Client: The target is a peptide chain release factor-like protein from Planctomycetota. The site spans several strands and neighbouring helix and loop residues, and the binder is a nanobody.

Target sequence: MHPAALDDDSLLEDCDETRTRRGGPGGQHRNKVETAVVLLHRPTGIAAEASERRSQAENRAVAVERLRLRLALEHREPVGEKPTALWRSRVRDGRLAIAIRHRDYPTLIAEAFDQLQAAGFRTASAAAALGVTTSQLIGLFRRSGPAWTAVNNARATAGLRRWA

Starting binder: QVQLVESGGGLVQAGASLRLSCAASGSTSFFRGATVGWYRQAPGKQRELVAAINSDGDTTNYADSVKGRFTISRDRAKNMVYLQMNSLKPEDTAVYYCNFELPLFDGSFQSWGQGTQVTVSS

The two are predicted to dock like this:
């Protein structure tokens, strides 16, 4: 299972957390109490931070959300023979339905990205394996700037044209 | 919080060796997961990278001015990073700082030590 697919509690069991003040060492940045949260996902070394909320609890929730997206974009897992139950639940009549802010968006990105890697980043092959159109698959990544950048960088590394 | 303390500096003659140590305390998993670098700053000059080592310890890089003379290494279990400085020259005189850097979505999570003075006399 891709780590981006774990629930919050399970994901956090593999993370270390620390608190910090924004602004760096020896700095004059004293506008914030130590409410900023940094999470480190130990198995992958991927980290995320949040500091814009008023409480540590709120910042932790934002940091978890950011960590999921980074994991989805930067960590690859092998694909299974069939799309996951979550993926299939979001496909109706060949169409994929999810909002960018939905909790499951990073999990769907992780699955789509893994399938793209397995297909050598050839869009048609990955879309067929996922049961969606190429337009739907591209649209999933277009919804997020970081996701769009990551997939196009991976395509370029594979010698393919960036999506337009 | 991660705290870094440098040690091992001093006054030596040209041609001598020194070994600098950087010790991490606090939330040390963030140190173990990060790229660690040695930087130096001579009077009136900007801080410059001397050497860096990745979290696994298998990738290093060095400033051209120290290649072949300096070696960076780390002991992950002890949360230590070292800089072995051989064949020291007067131009190596500077305050040496340890830093870790852990990439974030926007920017990085960093911490710096207070520095240790290295003075190389001719």
């Amino acid at each position: 299972m891709h780590p981006a697919a774990l629930d919050d509690d399970s994901l956090l069991e593999d993370c270390d957390e620390t608190r910090t003040r924004r602004g760096g060492p020896g700095g004059q940045h004293r506008n914030k109490v130590e409410t900023a949260v940094v999470l480190l996902h130990r198995p992958t070394g991927i980290a995320a931070e949040a500091s814009e909320r008023r409480s540590q609890a709120e910042n932790r929730a934002v940091a978890v959300e950011r960590l999921r997206l980074r994991l989805a974009l930067e960590h690859r897992e092998p694909v299974g023979e069939k799309p996951t139950a979550l993926w299939r639940s979001r496909v109706r009549d060949g169409r994929l339905a999810i909002a960018i802010r939905h909790r499951d968006y990073p999990t769907l990105i992780a699955e789509a990205f893994d399938q793209l890697q397995a297909a050598g980043f050839r869009t048609a092959s990955a879309a067929a394996a996922l049961g969606v159109t190429t337009s739907q698959l591209i649209g999933l990544f277009r919804r997020s700037g970081p996701a769009w950048t990551a997939v196009n960088n991976a395509r370029a590394t594979a010698g393919l044209r960036r999506w337009a | 919080q991660v705290q870094l303390v440098e040690s091992g500096g001093g006054l030596v003659q040209a041609g001598a060796s020194l070994r600098l140590s950087c010790a991490a305390s606090g939330s040390t998993s963030f140190f173990r997961g990060a790229t660690v670098g040695w930087y130096r700053q001579a009077p009136g000059k900007q801080r410059e990278l001397v050497a860096a080592i990745n979290s696994d310890g298998d990738t290093t890089n060095y400033a051209d001015s120290v290649k072949g003379r300096f070696t960076i290494s780390r002991d992950r279990a002890k949360n230590m990073v070292y800089l072995q400085m051989n064949s020291l020259k007067p131009e190596d005189t500077a305050v040496y700082y340890c830093n870790f850097e852990l990439p974030l979505f926007d920017g990085s999570f960093q911490s710096w030590g207070q520095g240790t003075q290295v003075t190389v006399s001719s």

Consultant: All structures and binding effects here are computed predictions, not measurements. Numbering is sequential along each chain, without an antibody scheme. Each design is compared with the reference, the best binder so far.

Client: Binder L102 rests on target L40 and A47, and binder L104 on target A47, A48 and E49. Does L102→P + L104→P weaken binding, as my colleague thinks?

Consultant: Yes, predicted binding is far weaker, and no reliable pose emerges. Prolines flanking binder P103 probably constrain CDR3 while removing two hydrophobic contacts.

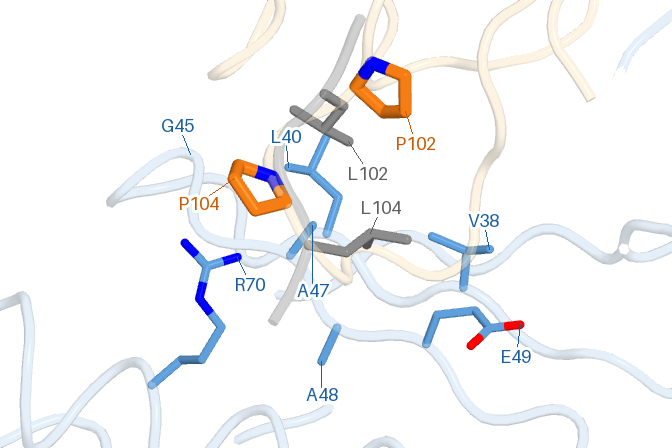
L102→P + L104→P overlaid on the reference pose, with old side chains gray, new ones orange, and target residues, including L40, A47 and E49, blue. Dashes in these pictures mark polar contacts in a single prediction; the discussion ignores those that don't recur across predictions.

Client: Binder T35 has no steady contact, while F109 lies against target T18, T20 and V38. Is T35→A + F109→E favourable?

Consultant: No, it is predicted to be strongly unfavourable, with no settled placement. Glutamate may suit that partly nonpolar patch poorly, though T35→A could contribute.

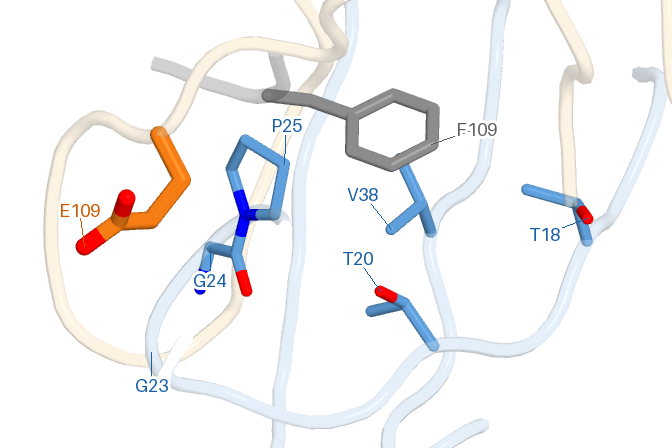
F109→E overlaid on the reference pose near target T18, T20 and V38.

Client: Binder S29 hydrogen-bonds to target D16, and F30 covers target D16 to T18 and V38 to L40. Binder P103's backbone bonds to target R70, and F105 touches target L69, R70 and P146. Is the binder worse after S29→R + F30→Y + P103→L + F105→M?

Consultant: Yes, far worse in the prediction. With both loops altered and no trustworthy pose, the cause stays open.

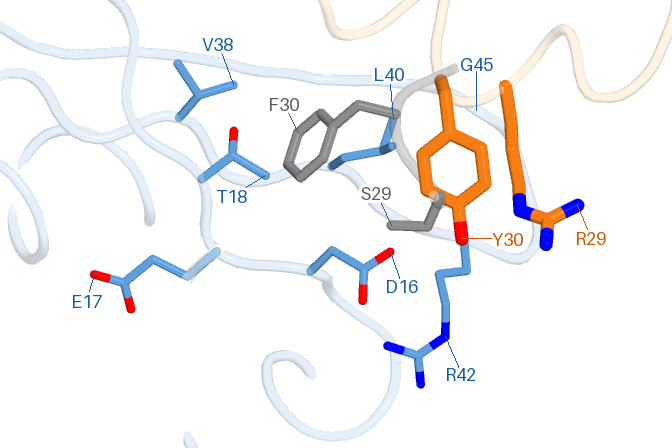
S29→R + F30→Y beside target D16, T18 and L40.

Client: Does S29→I + F30→L, replacing the bond to target D16 and the ring over target V38 and L40, make the binder stickier?

Consultant: No, it is predicted to be much less sticky, and its position is uncertain. Isoleucine's side chain cannot hydrogen-bond, and leucine probably covers the strands less fully.

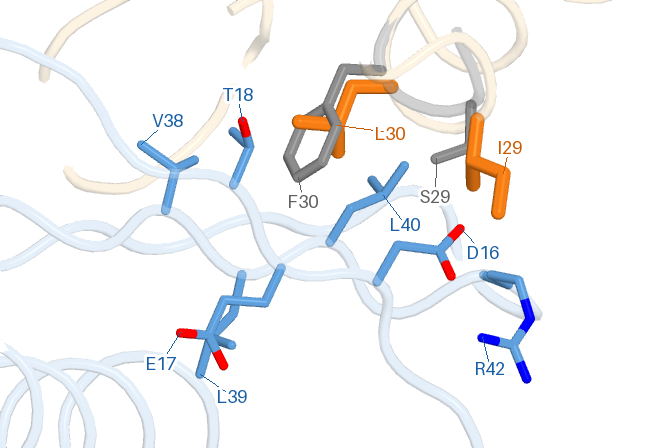
S29→I + F30→L overlaid on the reference pose near target D16, V38 and L40.

Client: F30→I + F105→Q replaces the rings on the target's strands and by its L69 and R70. Is binding poorer, as my colleague suspects?

Consultant: Yes, computed binding is far poorer, without a convincing pose. Branched isoleucine may not reproduce the broad contact of binder F30, but this design cannot separate the mutations.

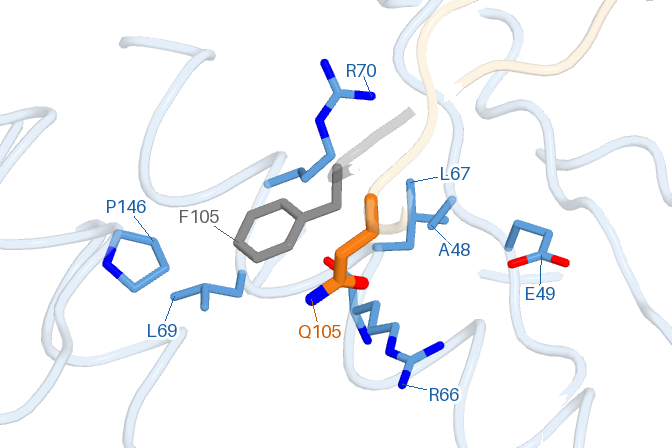
F105→Q overlaid on the reference pose near target E49, R66 and R70.

Client: Is S29→G + F105→L a favourable change to the residues touching target D16 and target L69, R70 and P146?

Consultant: No, the prediction is heavily unfavourable and leaves the interface unresolved. Glycine removes a hydrogen-bonding group and may loosen CDR1; leucine's share is unknown.

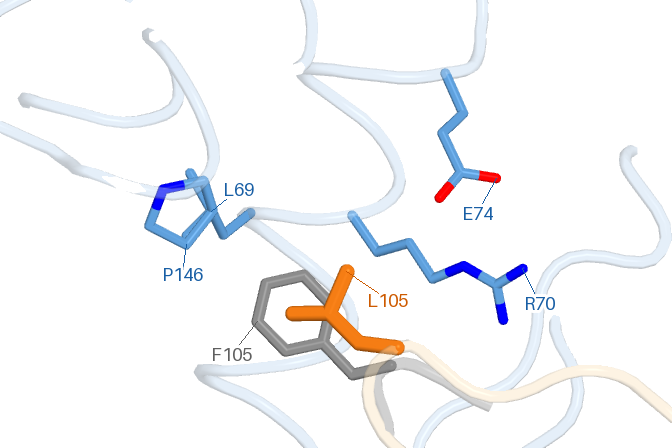
F105→L beside target L69, R70 and P146.

Client: Binder A34 and D56 lack steady contacts, whereas S29 meets target D16 and F109 meets target T18, T20 and V38. Does S29→L + A34→G + D56→N + F109→Y give a worse binder?

Consultant: Yes, modelled binding is much worse, with no dependable pose. Losing the polar partner for target D16 is one plausible cause.

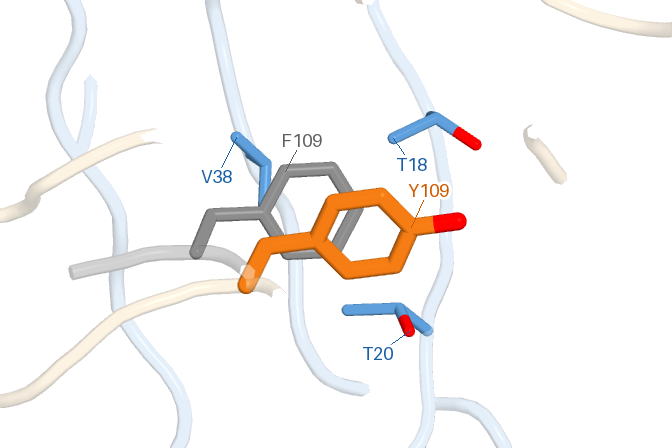
F109→Y beside target T18, T20 and V38.

Client: F105→Q + F109→Y changes the ring on target L69, R70 and P146 and the ring on target T18, T20 and V38. Is that stickier?

Consultant: Yes, it is predicted to be stickier, and becomes the reference. Binder Q105 hydrogen-bonds to the backbone of target E49 and lies against target R66 and R70, while binder Y109 touches target T18 and V38. The added bond may help, although neither mutation is isolated. Both appeared in far weaker designs, which suggests their companions there were costly.

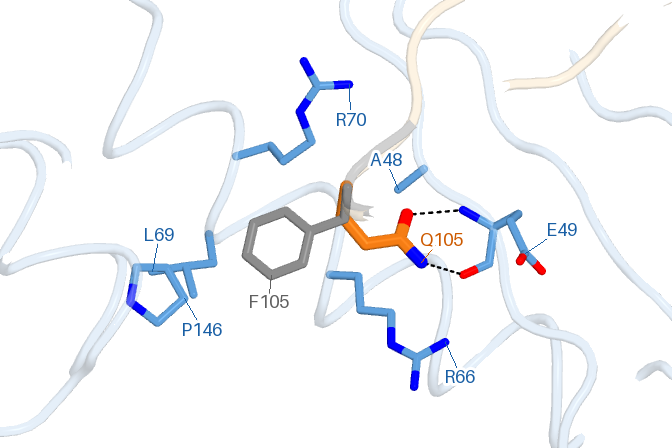
F105→Q beside target E49, R66 and R70.

Client: Binder S27 now only grazes target T18, and Y109 rests on target T18 and V38. My colleague expects poorer binding from S27→F + Y109→H. Do you agree?

Consultant: Yes, predicted binding falls sharply, and no clear pose remains. Phenylalanine may crowd target T18, or the smaller, more polar histidine may pack less well.

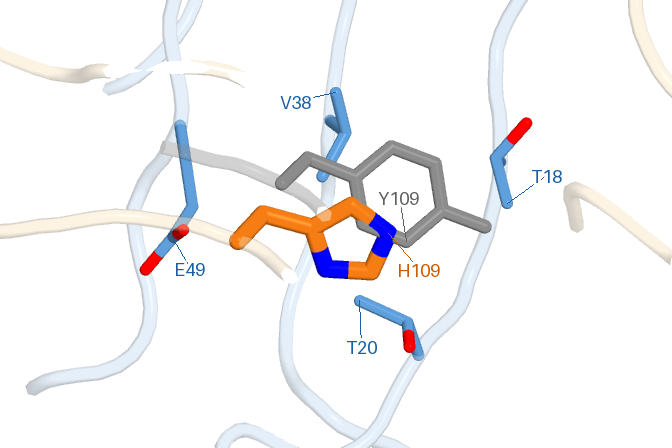
Y109→H beside target T18, T20 and V38.

Client: S27→Y + S29→N + L104→F + Y109→F alters contacts with target T18, D16, A47 to E49, and V38. Is it favourable?

Consultant: No, it is computed to be very unfavourable, with no credible placement. Rings at binder positions 27 and 104 might be too bulky, but no single mutation can be blamed.

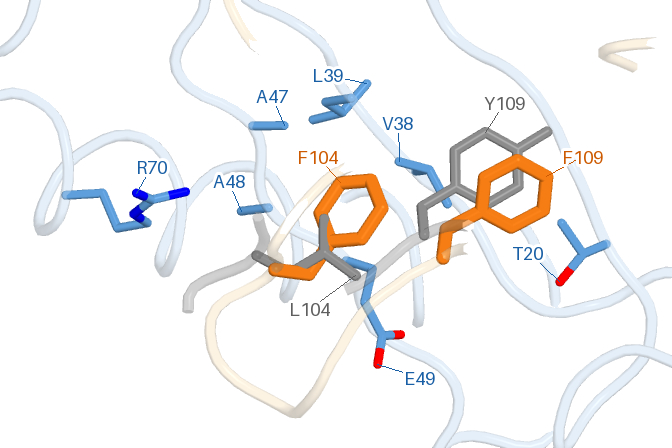
L104→F + Y109→F overlaid on the reference pose near target V38, A47 and E49.

Client: S29→D + F30→Y + L104→F + Q105→F changes the residues bonding to target D16 and E49 and covering target L40 and A47. Is this a worse binder?

Consultant: Yes, far worse by prediction, and its pose is doubtful. Aspartate could repel target D16, and phenylalanine cannot keep glutamine's bond to the target backbone.

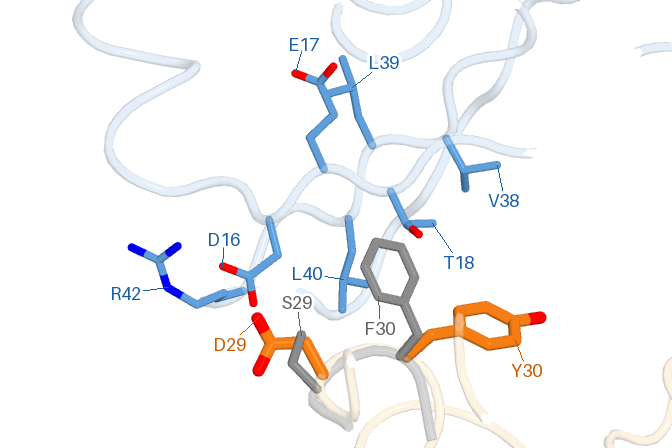
S29→D + F30→Y overlaid on the reference pose near target D16, T18 and L40.

Client: Binder S27 brushes target T18, S29 bonds to target D16, and binder G33 and T59 make no steady contact. Does S27→D + S29→N + G33→A + T59→S increase stickiness?

Consultant: Yes, the prediction is far stickier, making this the reference, with binder Q105 and Y109 retained. Binder D27 hydrogen-bonds to and packs against target T18, and N29 does both with target D16. Binder A33 reaches target L40, which binder L102 no longer touches; S59 still has no steady contact. A closer CDR1 fit probably explains the gain, but the credit belongs to the set.

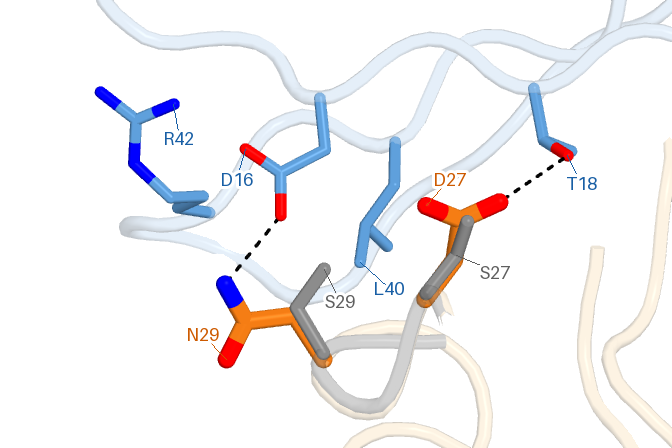
S27→D + S29→N beside target D16 and T18.

Client: D27→G + L102→F + P103→I + L104→W changes the residues bonding to target T18 and R70 and lying along target A47 to E49. Is my colleague justified in expecting weaker binding?

Consultant: Yes, modelled binding is far weaker, with no reliable arrangement. Glycine gives up the side-chain bond, and the larger residues may distort CDR3.

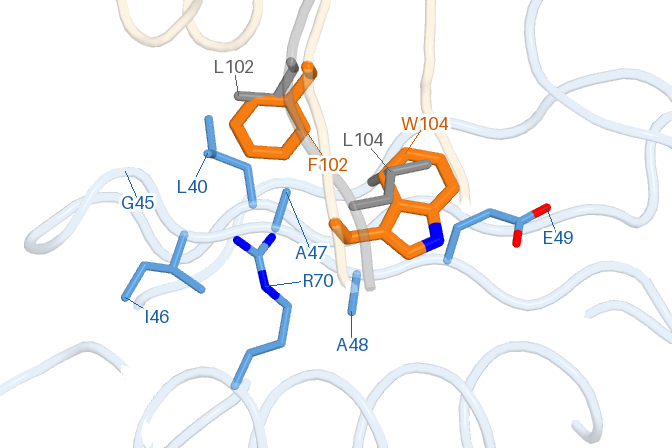
L102→F + L104→W overlaid on the reference pose near target A47, A48 and E49.

Client: Is N29→G + F30→Y + L102→S + L104→I favourable? The first pair covers target D16 to T18, V38 and L40, the second target A47 to E49.

Consultant: No, it is predicted to be highly unfavourable, and the contacts are uncertain. Each design containing F30→Y has fared badly, so the hydroxyl may fit poorly, though it never comes alone.

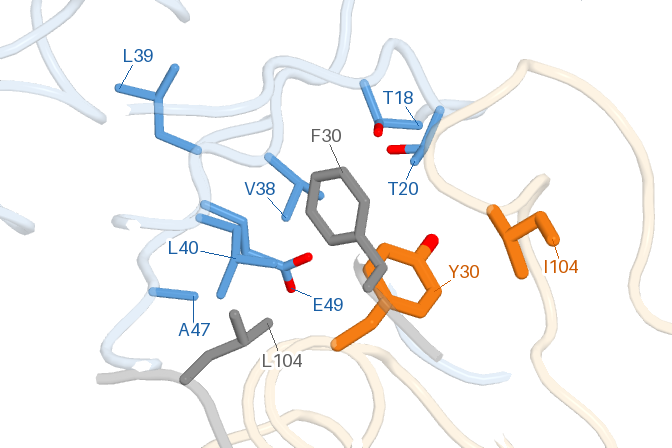
F30→Y + L104→I beside target V38, L40 and A47.

Client: Binder Y109 now touches target T18, T20 and P25, while binder D27, N29 and F30 cover the strands around target D16 and T18. Is binding worse with D27→S + N29→I + F30→S + Y109→E?

Consultant: Yes, it is expected to be much worse, with no well-defined pose. Removing two rings and changing both CDR1 bonding residues probably strips away too much interface.

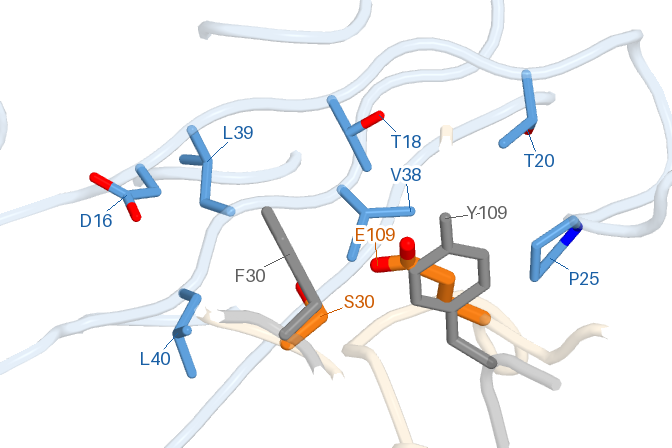
F30→S + Y109→E overlaid on the reference pose near target T18, P25 and V38.

Client: Does N29→V + A33→W + Q105→N + Y109→W make it stickier? Those residues currently meet target D16, L40, E49 and T20, respectively, among others.

Consultant: No, it is computed to be far less sticky and cannot be placed with confidence. Valine lacks a polar side chain, asparagine may fall short of the target backbone, and the tryptophans may crowd the strands.

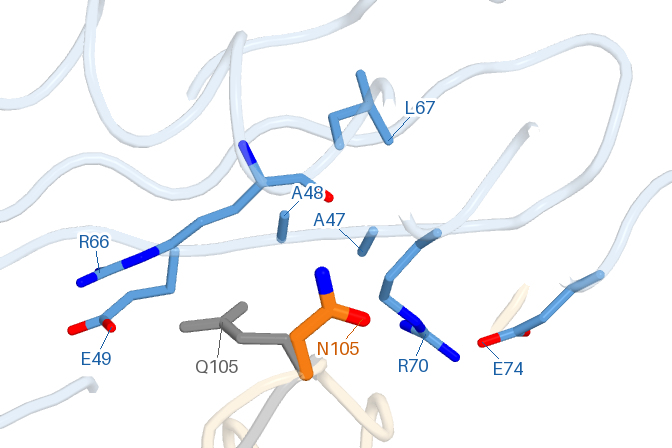
Q105→N overlaid on the reference pose near target E49, R66 and R70.

Client: Which design is best overall?

Consultant: The one carrying S27→D + S29→N + G33→A + T59→S + F105→Q + F109→Y. Its predicted binding is far better than the starting binder's, with a confidently modelled interface.

Final binder: QVQLVESGGGLVQAGASLRLSCAASGDTNFFRAATVGWYRQAPGKQRELVAAINSDGDSTNYADSVKGRFTISRDRAKNMVYLQMNSLKPEDTAVYYCNFELPLQDGSYQSWGQGTQVTVSS

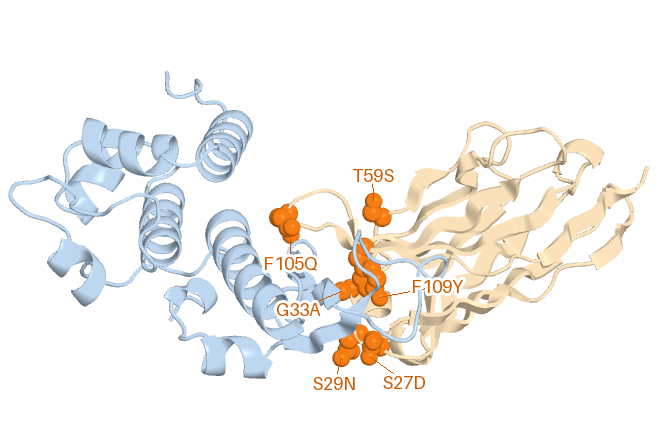
The final complex, with the target pale blue, the binder pale orange and side chains that differ from the start as orange spheres.

Client: What does this target want from a binder?

Consultant: In CDR1, the predictions favour compact hydrogen-bonding residues, D27 and N29, facing target T18 and D16, with F30 spread across the strands and a small A33 against target L40. In CDR3, they favour leucines at 102 and 104 by target A47, P103 with its backbone bonded to target R70, Q105 reaching the backbone of target E49, and an aromatic Y109 over target T18, T20 and P25. Binder Q1 adds bonds to target T18, R19 and E34.

They disfavour designs that replace binder F30 or L104, put glycine, hydrophobic or charged residues at 29, add rings at 27 or 33, or place glutamate at 109. These mutations always come in groups, so each preference is an inference.